Reading the interface of a minibinder for CheY

The target is the chemotaxis protein CheY from Sporomusaceae, a member of the family of response regulators that help bacteria steer their swimming. The site considered here spans one helix, a neighbouring strand and the loop between them.

Target sequence: MAAKILICDDSMLVRKKLRDILEQWDCEVFEAKNGLEGVDFYQVHKPETVLMDIVMPELDGLESLKRIKEYDPNARVIMLSSSGTSAKLIEALKCGAADFIQKPYTKEQIAKAIGR

The target's helix presents Ser86, the hydrophobic Leu89, Ile90 and Leu93, and the positively charged Lys94. Ala97 and Ala98 lie in the loop, and the strand carries Asp99, Phe100 and Gln102.

The starting design is a minibinder of 88 residues: SLEMMIRAALAMYMKQGREAKAKLQKLIKRLKKEGNTKSIQQQIKDSKGIIERIDVLLKNAENDNKHPALHAQPLKFIVKFARVQLAQ

The two are predicted to dock like this:
């Protein structure tokens, strides 16, 4: 059975890179371009793991994380962190984020995060 | 047993948390001697935030002997974050 992975990032280039990495494994990949789509697609697809960018327009990754955890307290959300997001990463930990990956990430970091 | 393995992991992350806190305190001390740029002040602020979170998580783990897995995961997270901060 293919693992369902949701990518939430407003950068089409980032989403393409992550999809290319994930498709090397038996993964079914869903993409959201902002936080509101991320919440909606979580509810529709019920992914096993979410890769969530912290900084996004509309609804940022922290607010998306909070809404997903309100819907499903067992949701496994991994934050995609960049420089200048330290305070937001601490808040994500408080809200129940499972892990984080600092950009730029490697294939190995993604594999470890999704159990590959 | 599984419980013994989880408690060993918790003890390890608590030890790593204390070690990371000590290294961050040394980093803050060194940064204060280097100057007062906006970048240095941000690094100090971030390092202090991580230390504060380590302190909370250590206290929570020490005060709750019944749920070791609950405490191990956030300690693992913050130790990883501290190491990223130290590597800058």
């Amino acid at each position: 059975m293919a693992a369902k992975i949701l990518i939430c990032d407003d950068s089409m280039l980032v989403r393409k890179k992550l999809r290319d990495i994930l498709e090397q494994w038996d993964c079914e990949v869903f993409e959201a371009k902002n936080g509101l789509e991320g919440v909606d697609f979580y509810q529709v697809h019920k992914p096993e793991t979410v890769l969530m960018d912290i900084v996004m327009p509309e609804l940022d990754g922290l607010e998306s994380l909070k809404r997903i955890k309100e819907y499903d307290p067992n949701a496994r959300v991994i934050m995609l962190s960049s420089s200048g997001t330290s305070a937001k990463l601490i808040e994500a930990l408080k809200c129940g984020a499972a892990d984080f990956i600092q950009k730029p990430y490697t294939k190995e970091q993604i594999a470890k995060a999704i159990g590959r | 047993s599984l419980e013994m393995m989880i408690r060993a992991a918790l003890a390890m992350y608590m030890k790593q948390g204390r070690e990371a806190k000590a290294k961050l305190q040394k980093l803050i001390k060194r940064l204060k001697k280097e100057g007062n740029t906006k970048s240095i002040q941000q690094q100090i602020k971030d390092s202090k935030g991580i230390i504060e979170r380590i302190d909370v998580l250590l206290k929570n783990a020490e005060n709750d002997n019944k749920h070791p897995a609950l405490h191990a995961q956030p300690l693992k997270f913050i130790v990883k974050f501290a190491r990223v901060q130290l590597a800058q």

The binder meets the site with its second and third helices. All structures and binding changes here come from prediction, and none is measured. Each step makes one or two swaps in the best design so far.

The first step is Lys76Arg, on the binder's third helix, where the lysine has no lasting contact with the target. The variant ranks better than the start, and the swap is carried forward. The arginine finds no steady partner either, although the binder's Arg53 now rests against the target's Leu93. The contacts at position 76 do not explain the gain.

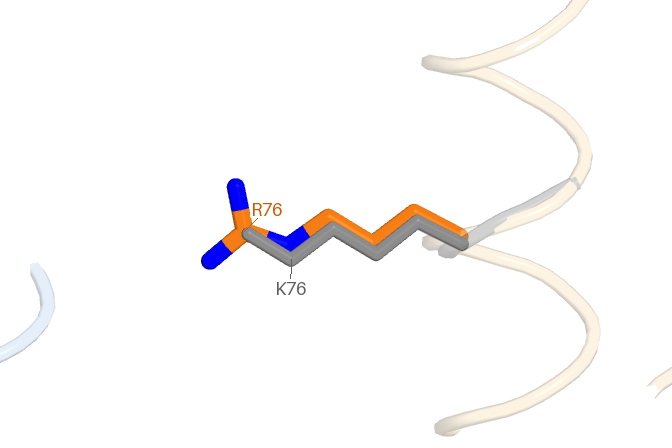
Lys76Arg, with no target residue near enough to draw; in the close-ups the old side chain is gray, the new one orange and target residues blue. In every panel, a dashed line is a polar contact in that particular model; some don't hold up in repeat predictions, and the text doesn't count them.

Step two pairs Asp46Ser with Pro74Trp. Asp46, on the second helix, hydrogen bonds to the target's Ser86, while Pro74, on the third, grazes the target's Leu93. Computed binding goes down sharply, and neither swap is kept. The tryptophan lies against Leu93, but the serine hardly reaches Ser86. Either the lost hydrogen bond or the added bulk could be responsible.

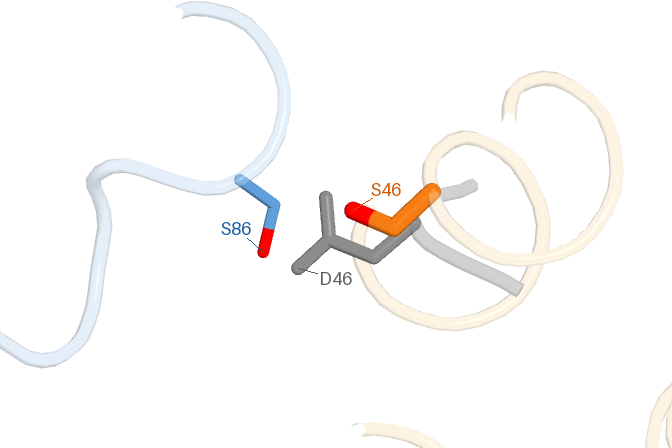
Asp46Ser beside the target's Ser86.

Next come Gly49Asn and Phe77Asp together. Gly49, on the second helix, just brushes the target's Ile90. Phe77, on the third, sits in the middle of the site, against the target's Leu89, Leu93, Ala97, Ala98, Asp99 and Phe100. The pair scores far below the best design so far and is dropped. The prediction can no longer place the binder reliably. Burying a carboxylate among hydrophobic groups and beside Asp99 is probably costly, though the asparagine may also contribute.

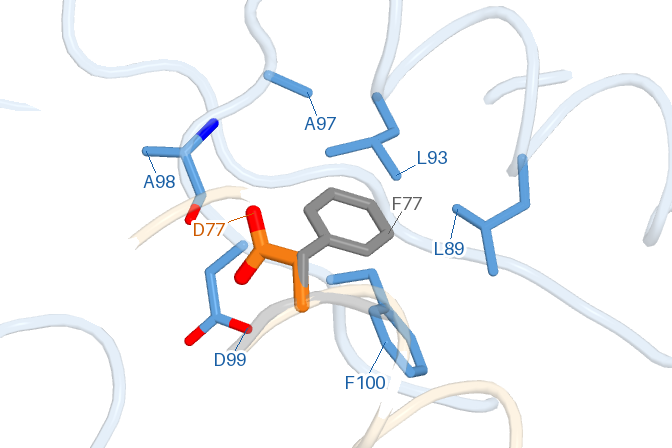
Phe77Asp, laid onto the earlier design's pose, with the target's Leu89, Leu93 and Ala97 through Phe100.

Step four combines Asp46Thr and Lys80Met. Asp46 has its hydrogen bond to the target's Ser86. Lys80, on the third helix, forms a salt bridge with the target's Asp99, and both lies along Phe100 and hydrogen bonds to its backbone. The variant comes out far behind in the prediction and is set aside. There is no dependable pose to inspect, but methionine lacks the charged amino group behind both polar links, and threonine changes the partner offered to Ser86. The two effects cannot be separated.

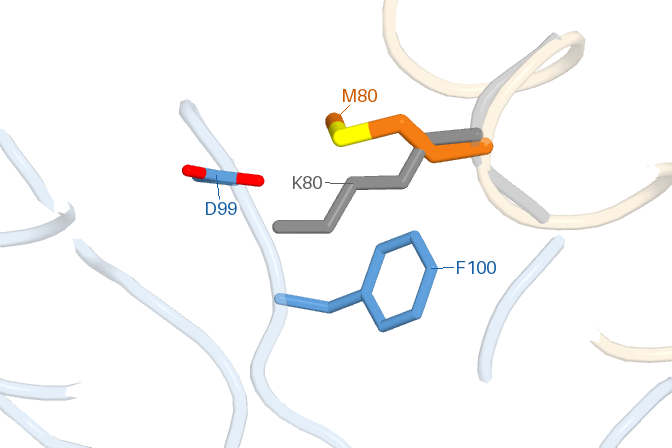
Lys80Met, laid onto the earlier design's pose, with the target's Asp99 and Phe100.

Step five is Phe77Leu alone, replacing the ring that spans the target's helix, loop and strand. This design is expected to be a much weaker binder, so phenylalanine stays. The binder's placement again becomes uncertain. Because leucine is also hydrophobic, the result suggests that the position depends on the size and flat shape of the ring as well.

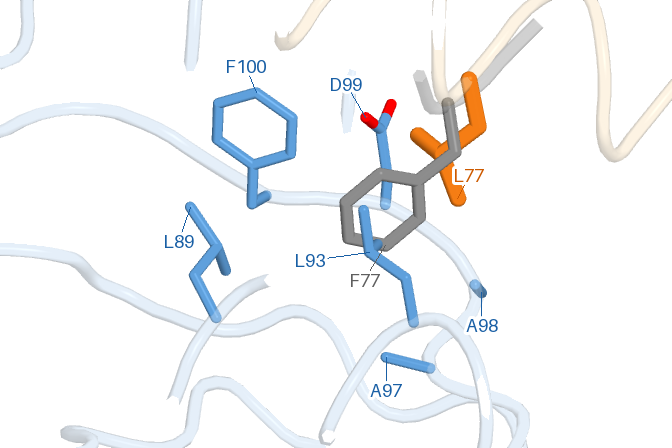
Phe77Leu among the target's Leu89, Leu93 and Ala97 through Phe100.

In step six, Ile50Tyr changes a second-helix residue that only skims the target's Ile90. The variant ranks far worse and is discarded. No trustworthy pose emerges. A plausible reading is that tyrosine crowds the interface or disturbs the binder's own helices, since a residue with little target contact may still have little room around it.

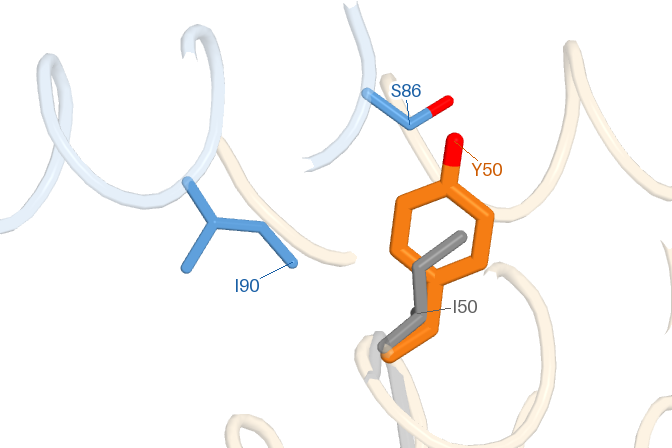
Ile50Tyr, laid onto the earlier design's pose, near the target's Ser86 and Ile90.

Step seven, Phe77Arg, returns to the ring lying between the target's Leu93 and Phe100. Computed binding falls a long way, and the swap is rejected. The complex has no well-defined arrangement. Arginine could in principle pair with the target's Asp99, but its charged, flexible side chain seems a poor substitute for a ring in this largely nonpolar hollow.

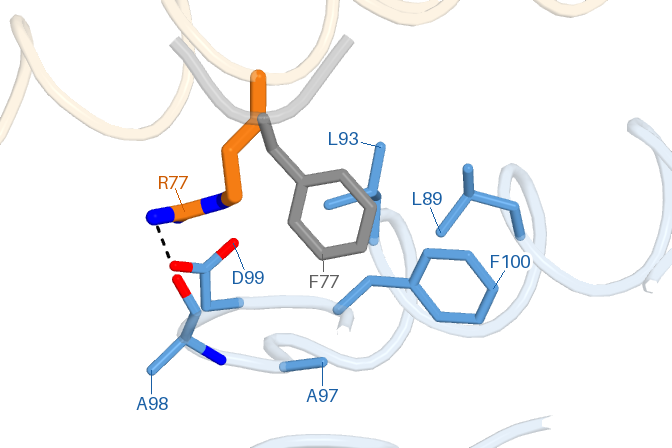
Phe77Arg with the target's Leu89, Leu93 and Ala97 through Phe100.

Step eight makes Arg53Tyr and Pro74Gln. Arg53, on the second helix, touches the target's Leu93 and Lys94, bringing its positive charge close to that of the lysine. Pro74 has only a glancing contact with Leu93. The variant scores above the best design so far, and both swaps are carried forward. Tyr53 lies across Ile90, Leu93 and Lys94, and Gln74 settles against Leu93. Relief of charge repulsion and fuller cover of the target's helix are likely reasons, but neither swap can be credited alone.

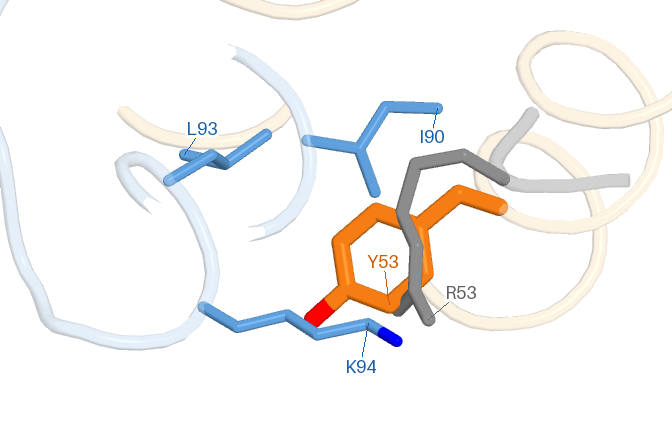
Arg53Tyr with the target's Ile90, Leu93 and Lys94.

Step nine is Leu57Pro, one turn further along the second helix, where the leucine lightly touches the target's Leu93. It comes out far behind in the prediction, and leucine is retained. The proline has no stable target contact, and the binder's Gln74 loses its hold on Leu93. Proline cannot donate a backbone hydrogen bond, so it probably distorts the helix and shifts nearby side chains.

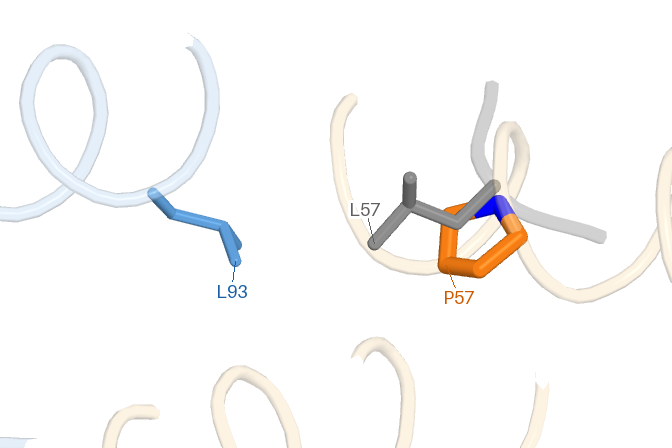
Leu57Pro near the target's Leu93.

In step ten, Ile78Val alters a third-helix residue that rests on the target's Leu93. The design is expected to be a much weaker binder and is not kept. Valine still reaches Leu93, but the binder's Tyr53 comes away from the target's Ile90. This is a large effect for one carbon atom, and the contacts explain it only in part. Isoleucine may help set the spacing of the two binder helices.

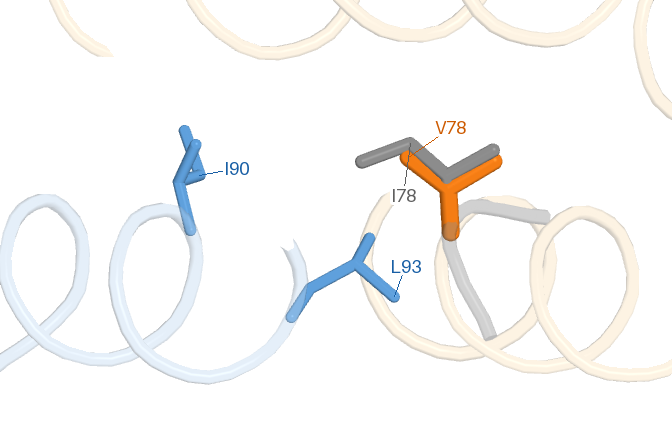
Ile78Val with the target's Ile90 and Leu93.

Step eleven, Lys80Trp, replaces the lysine that links to the target's Asp99 and the backbone of Phe100. The variant scores far below the best design so far, which keeps its lysine. The prediction finds no convincing way to seat it. Tryptophan cannot form the salt bridge and is much bulkier. Together with the earlier pair containing methionine, this suggests that hydrophobic contact cannot stand in for the lysine's polar links.

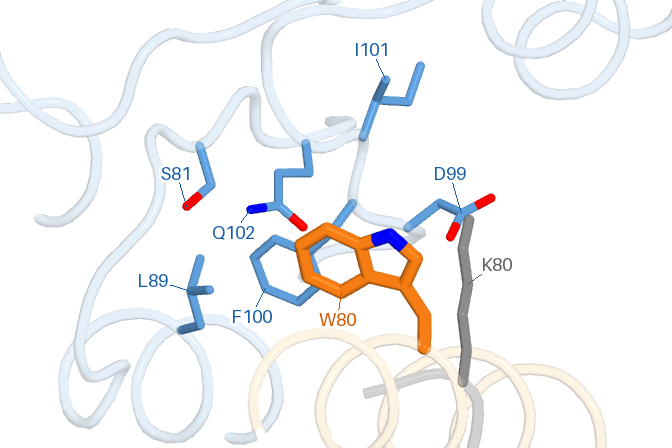
Lys80Trp with the target's Ser81, Leu89 and Asp99 through Gln102.

Step twelve joins Arg76Pro and Phe81Ser, both on the third helix. Arg76 by now brushes the target's Ala98 and Asp99, and Phe81 fits against the target's Ser86, Leu89, Ile90 and Phe100. Computed binding goes down steeply, and both swaps are dropped. Pro76 makes no lasting contact, and the new serine touches only Phe100. Lost hydrophobic packing, a proline within the helix, or both could account for the fall.

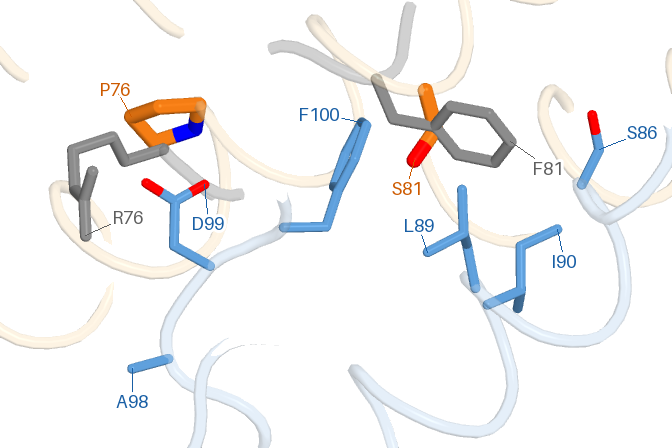
Phe81Ser and Arg76Pro with the target's Ser86, Leu89, Ile90 and Ala98 through Phe100.

Step thirteen is Gln73Met, at a third-helix position in faint contact with the target's loop residues Ala97 and Ala98. The variant ranks about the same, so glutamine remains. Methionine sits more closely against Ala98, but this contact at the rim apparently adds little.

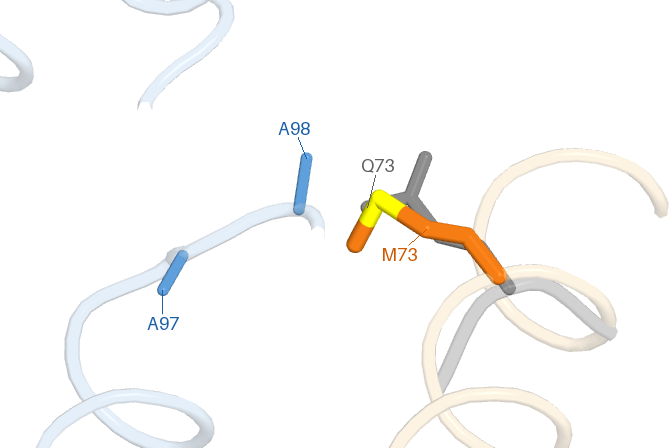
Gln73Met beside the target's Ala97 and Ala98.

In step fourteen, Tyr53Pro replaces the ring that covers the target's Ile90, Leu93 and Lys94. It ranks worse, and tyrosine stays. Proline keeps only the contact with Ile90. Like tyrosine, it puts no positive charge beside Lys94, so neutrality alone seems insufficient. The ring's broad contact, an undisturbed helix, or both probably matter.

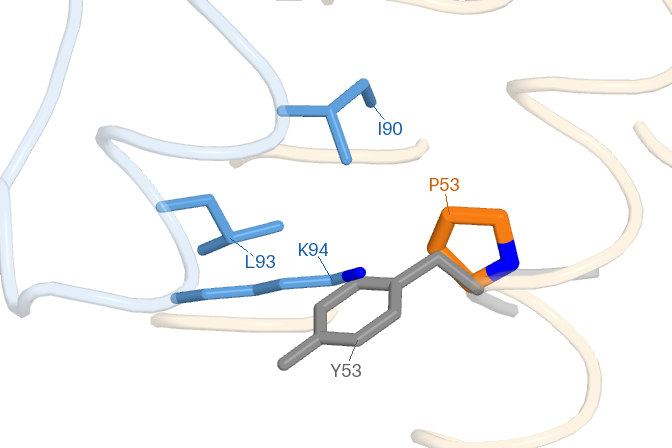
Tyr53Pro with the target's Ile90, Leu93 and Lys94.

Step fifteen is Gln74Met, where the glutamine leans on the target's Leu93. Computed binding is essentially unchanged, and the swap is not adopted. Methionine makes the same contact, which suggests that a flexible side chain of this length serves whether or not its tip is polar.

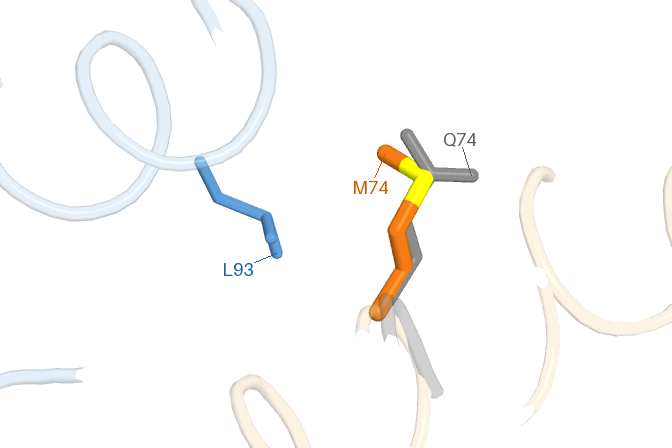
Gln74Met next to the target's Leu93.

Step sixteen, Phe81Leu, replaces the ring that meets the target's Ser86, Leu89, Ile90 and Phe100. The variant comes out ahead in the prediction and becomes the best design so far. Leucine touches the same residues, so the contacts alone do not explain the gain; the smaller side chain may fit the space more comfortably. Compare position 77, where the same exchange sharply lowers predicted binding. Two phenylalanines a turn apart can have quite different requirements.

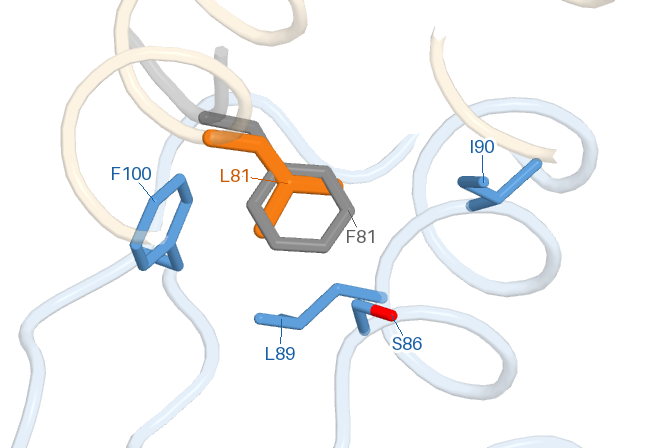
Phe81Leu with the target's Ser86, Leu89, Ile90 and Phe100.

In step seventeen, Leu70Lys changes a third-helix residue with no consistent target contact. It scores about level with the best design so far and is not carried forward. The lysine also stays clear of the target, which probably explains the tolerance. The binder's Gln73 gains a contact with the target's Ala98, without evident benefit.

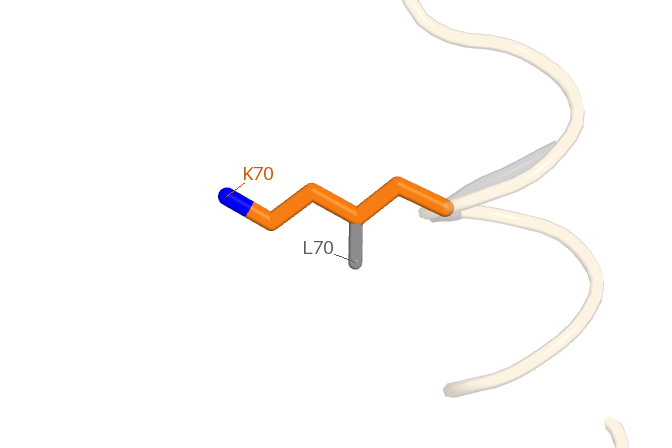
Leu70Lys, with no target residue close enough to be shown.

Step eighteen combines Phe77Val and Val84Met. Phe77 fills the centre of the site, and Val84, further along the third helix, touches the target's Phe100. The variant is expected to be a weaker binder, and neither swap is kept. Val77 retains the target's Leu93, Asp99 and Phe100 but gives up Leu89, Ala97 and Ala98, while Met84 reaches Gln102 as well as Phe100.

The rest of the interface shifts too. The binder's Ile50 meets the target's Ile90, its Gln73 hydrogen bonds to the backbone of Ala98, and its Arg76 forms a salt bridge with Asp99. Meanwhile its Tyr53 leaves Ile90, and its Gln74 and Ile78 leave Leu93. The new contacts apparently fail to repay the lost packing. Removing the ring is the likelier cause, given the other swaps at position 77, but Val84Met is not tested alone.

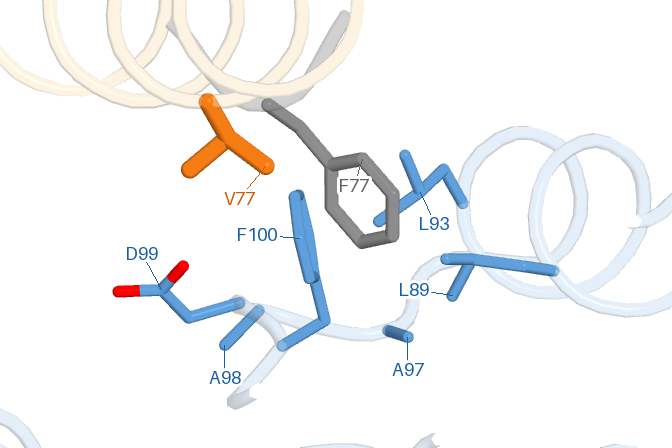
Phe77Val among the target's Leu89, Leu93 and Ala97 through Phe100.

Step nineteen is Asp46Asn, at the residue that hydrogen bonds to the target's Ser86. The prediction puts the two designs about even, and aspartate stays. Asparagine still lies against Ser86 but makes no hydrogen bond, so neither that bond nor the negative charge appears essential. The large losses in the pairs containing Asp46Ser and Asp46Thr may therefore reflect side-chain shape or the accompanying swaps.

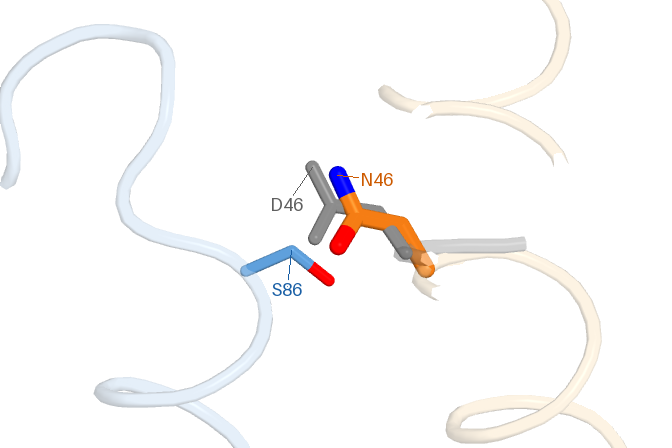
Asp46Asn beside the target's Ser86.

The best design overall is the one from step sixteen, carrying Arg53Tyr, Pro74Gln, Lys76Arg and Phe81Leu. It ranks far better than the start, and its interface is predicted with confidence.

Final sequence: SLEMMIRAALAMYMKQGREAKAKLQKLIKRLKKEGNTKSIQQQIKDSKGIIEYIDVLLKNAENDNKHPALHAQQLRFIVKLARVQLAQ

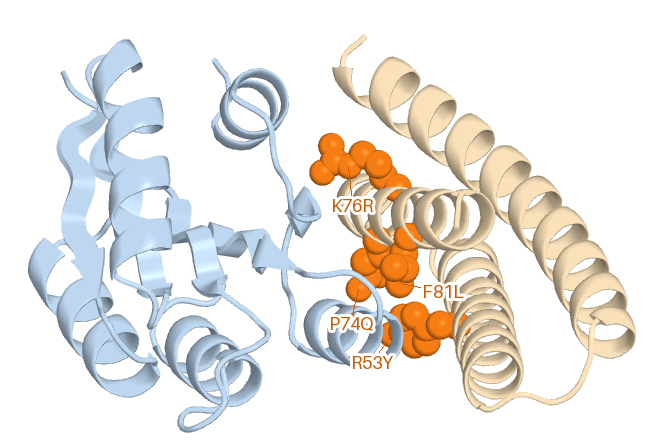
The whole final complex, with the target in pale blue, the binder in pale orange and the side chains that differ from the start as orange spheres.

For this target, the predictions favor a closely fitted hydrophobic centre with a polar anchor beside it. On the binder's third helix, that means phenylalanine at 77 to span the target's helix, loop and strand, isoleucine at 78 against Leu93, and leucine at 81 against Leu89, Ile90 and Phe100, with valine at 84 also touching Phe100. Lysine at 80 supplies the anchor to the target's Asp99 and the backbone of Phe100. Over the target's helix, they favor tyrosine at binder position 53 together with glutamine or methionine at 74, and either aspartate or asparagine at 46. Arginine is preferred to lysine at 76 for reasons that remain unclear, while positions 70 and 73 tolerate the swaps tried.

The predictions argue against a smaller or charged residue at 77, tryptophan in place of the lysine at 80, a shorter side chain at 78, a bulky ring at 50, and new prolines within the helices that face the target. Extra contacts at the rim are not expected to make up for a poorer fit at the centre.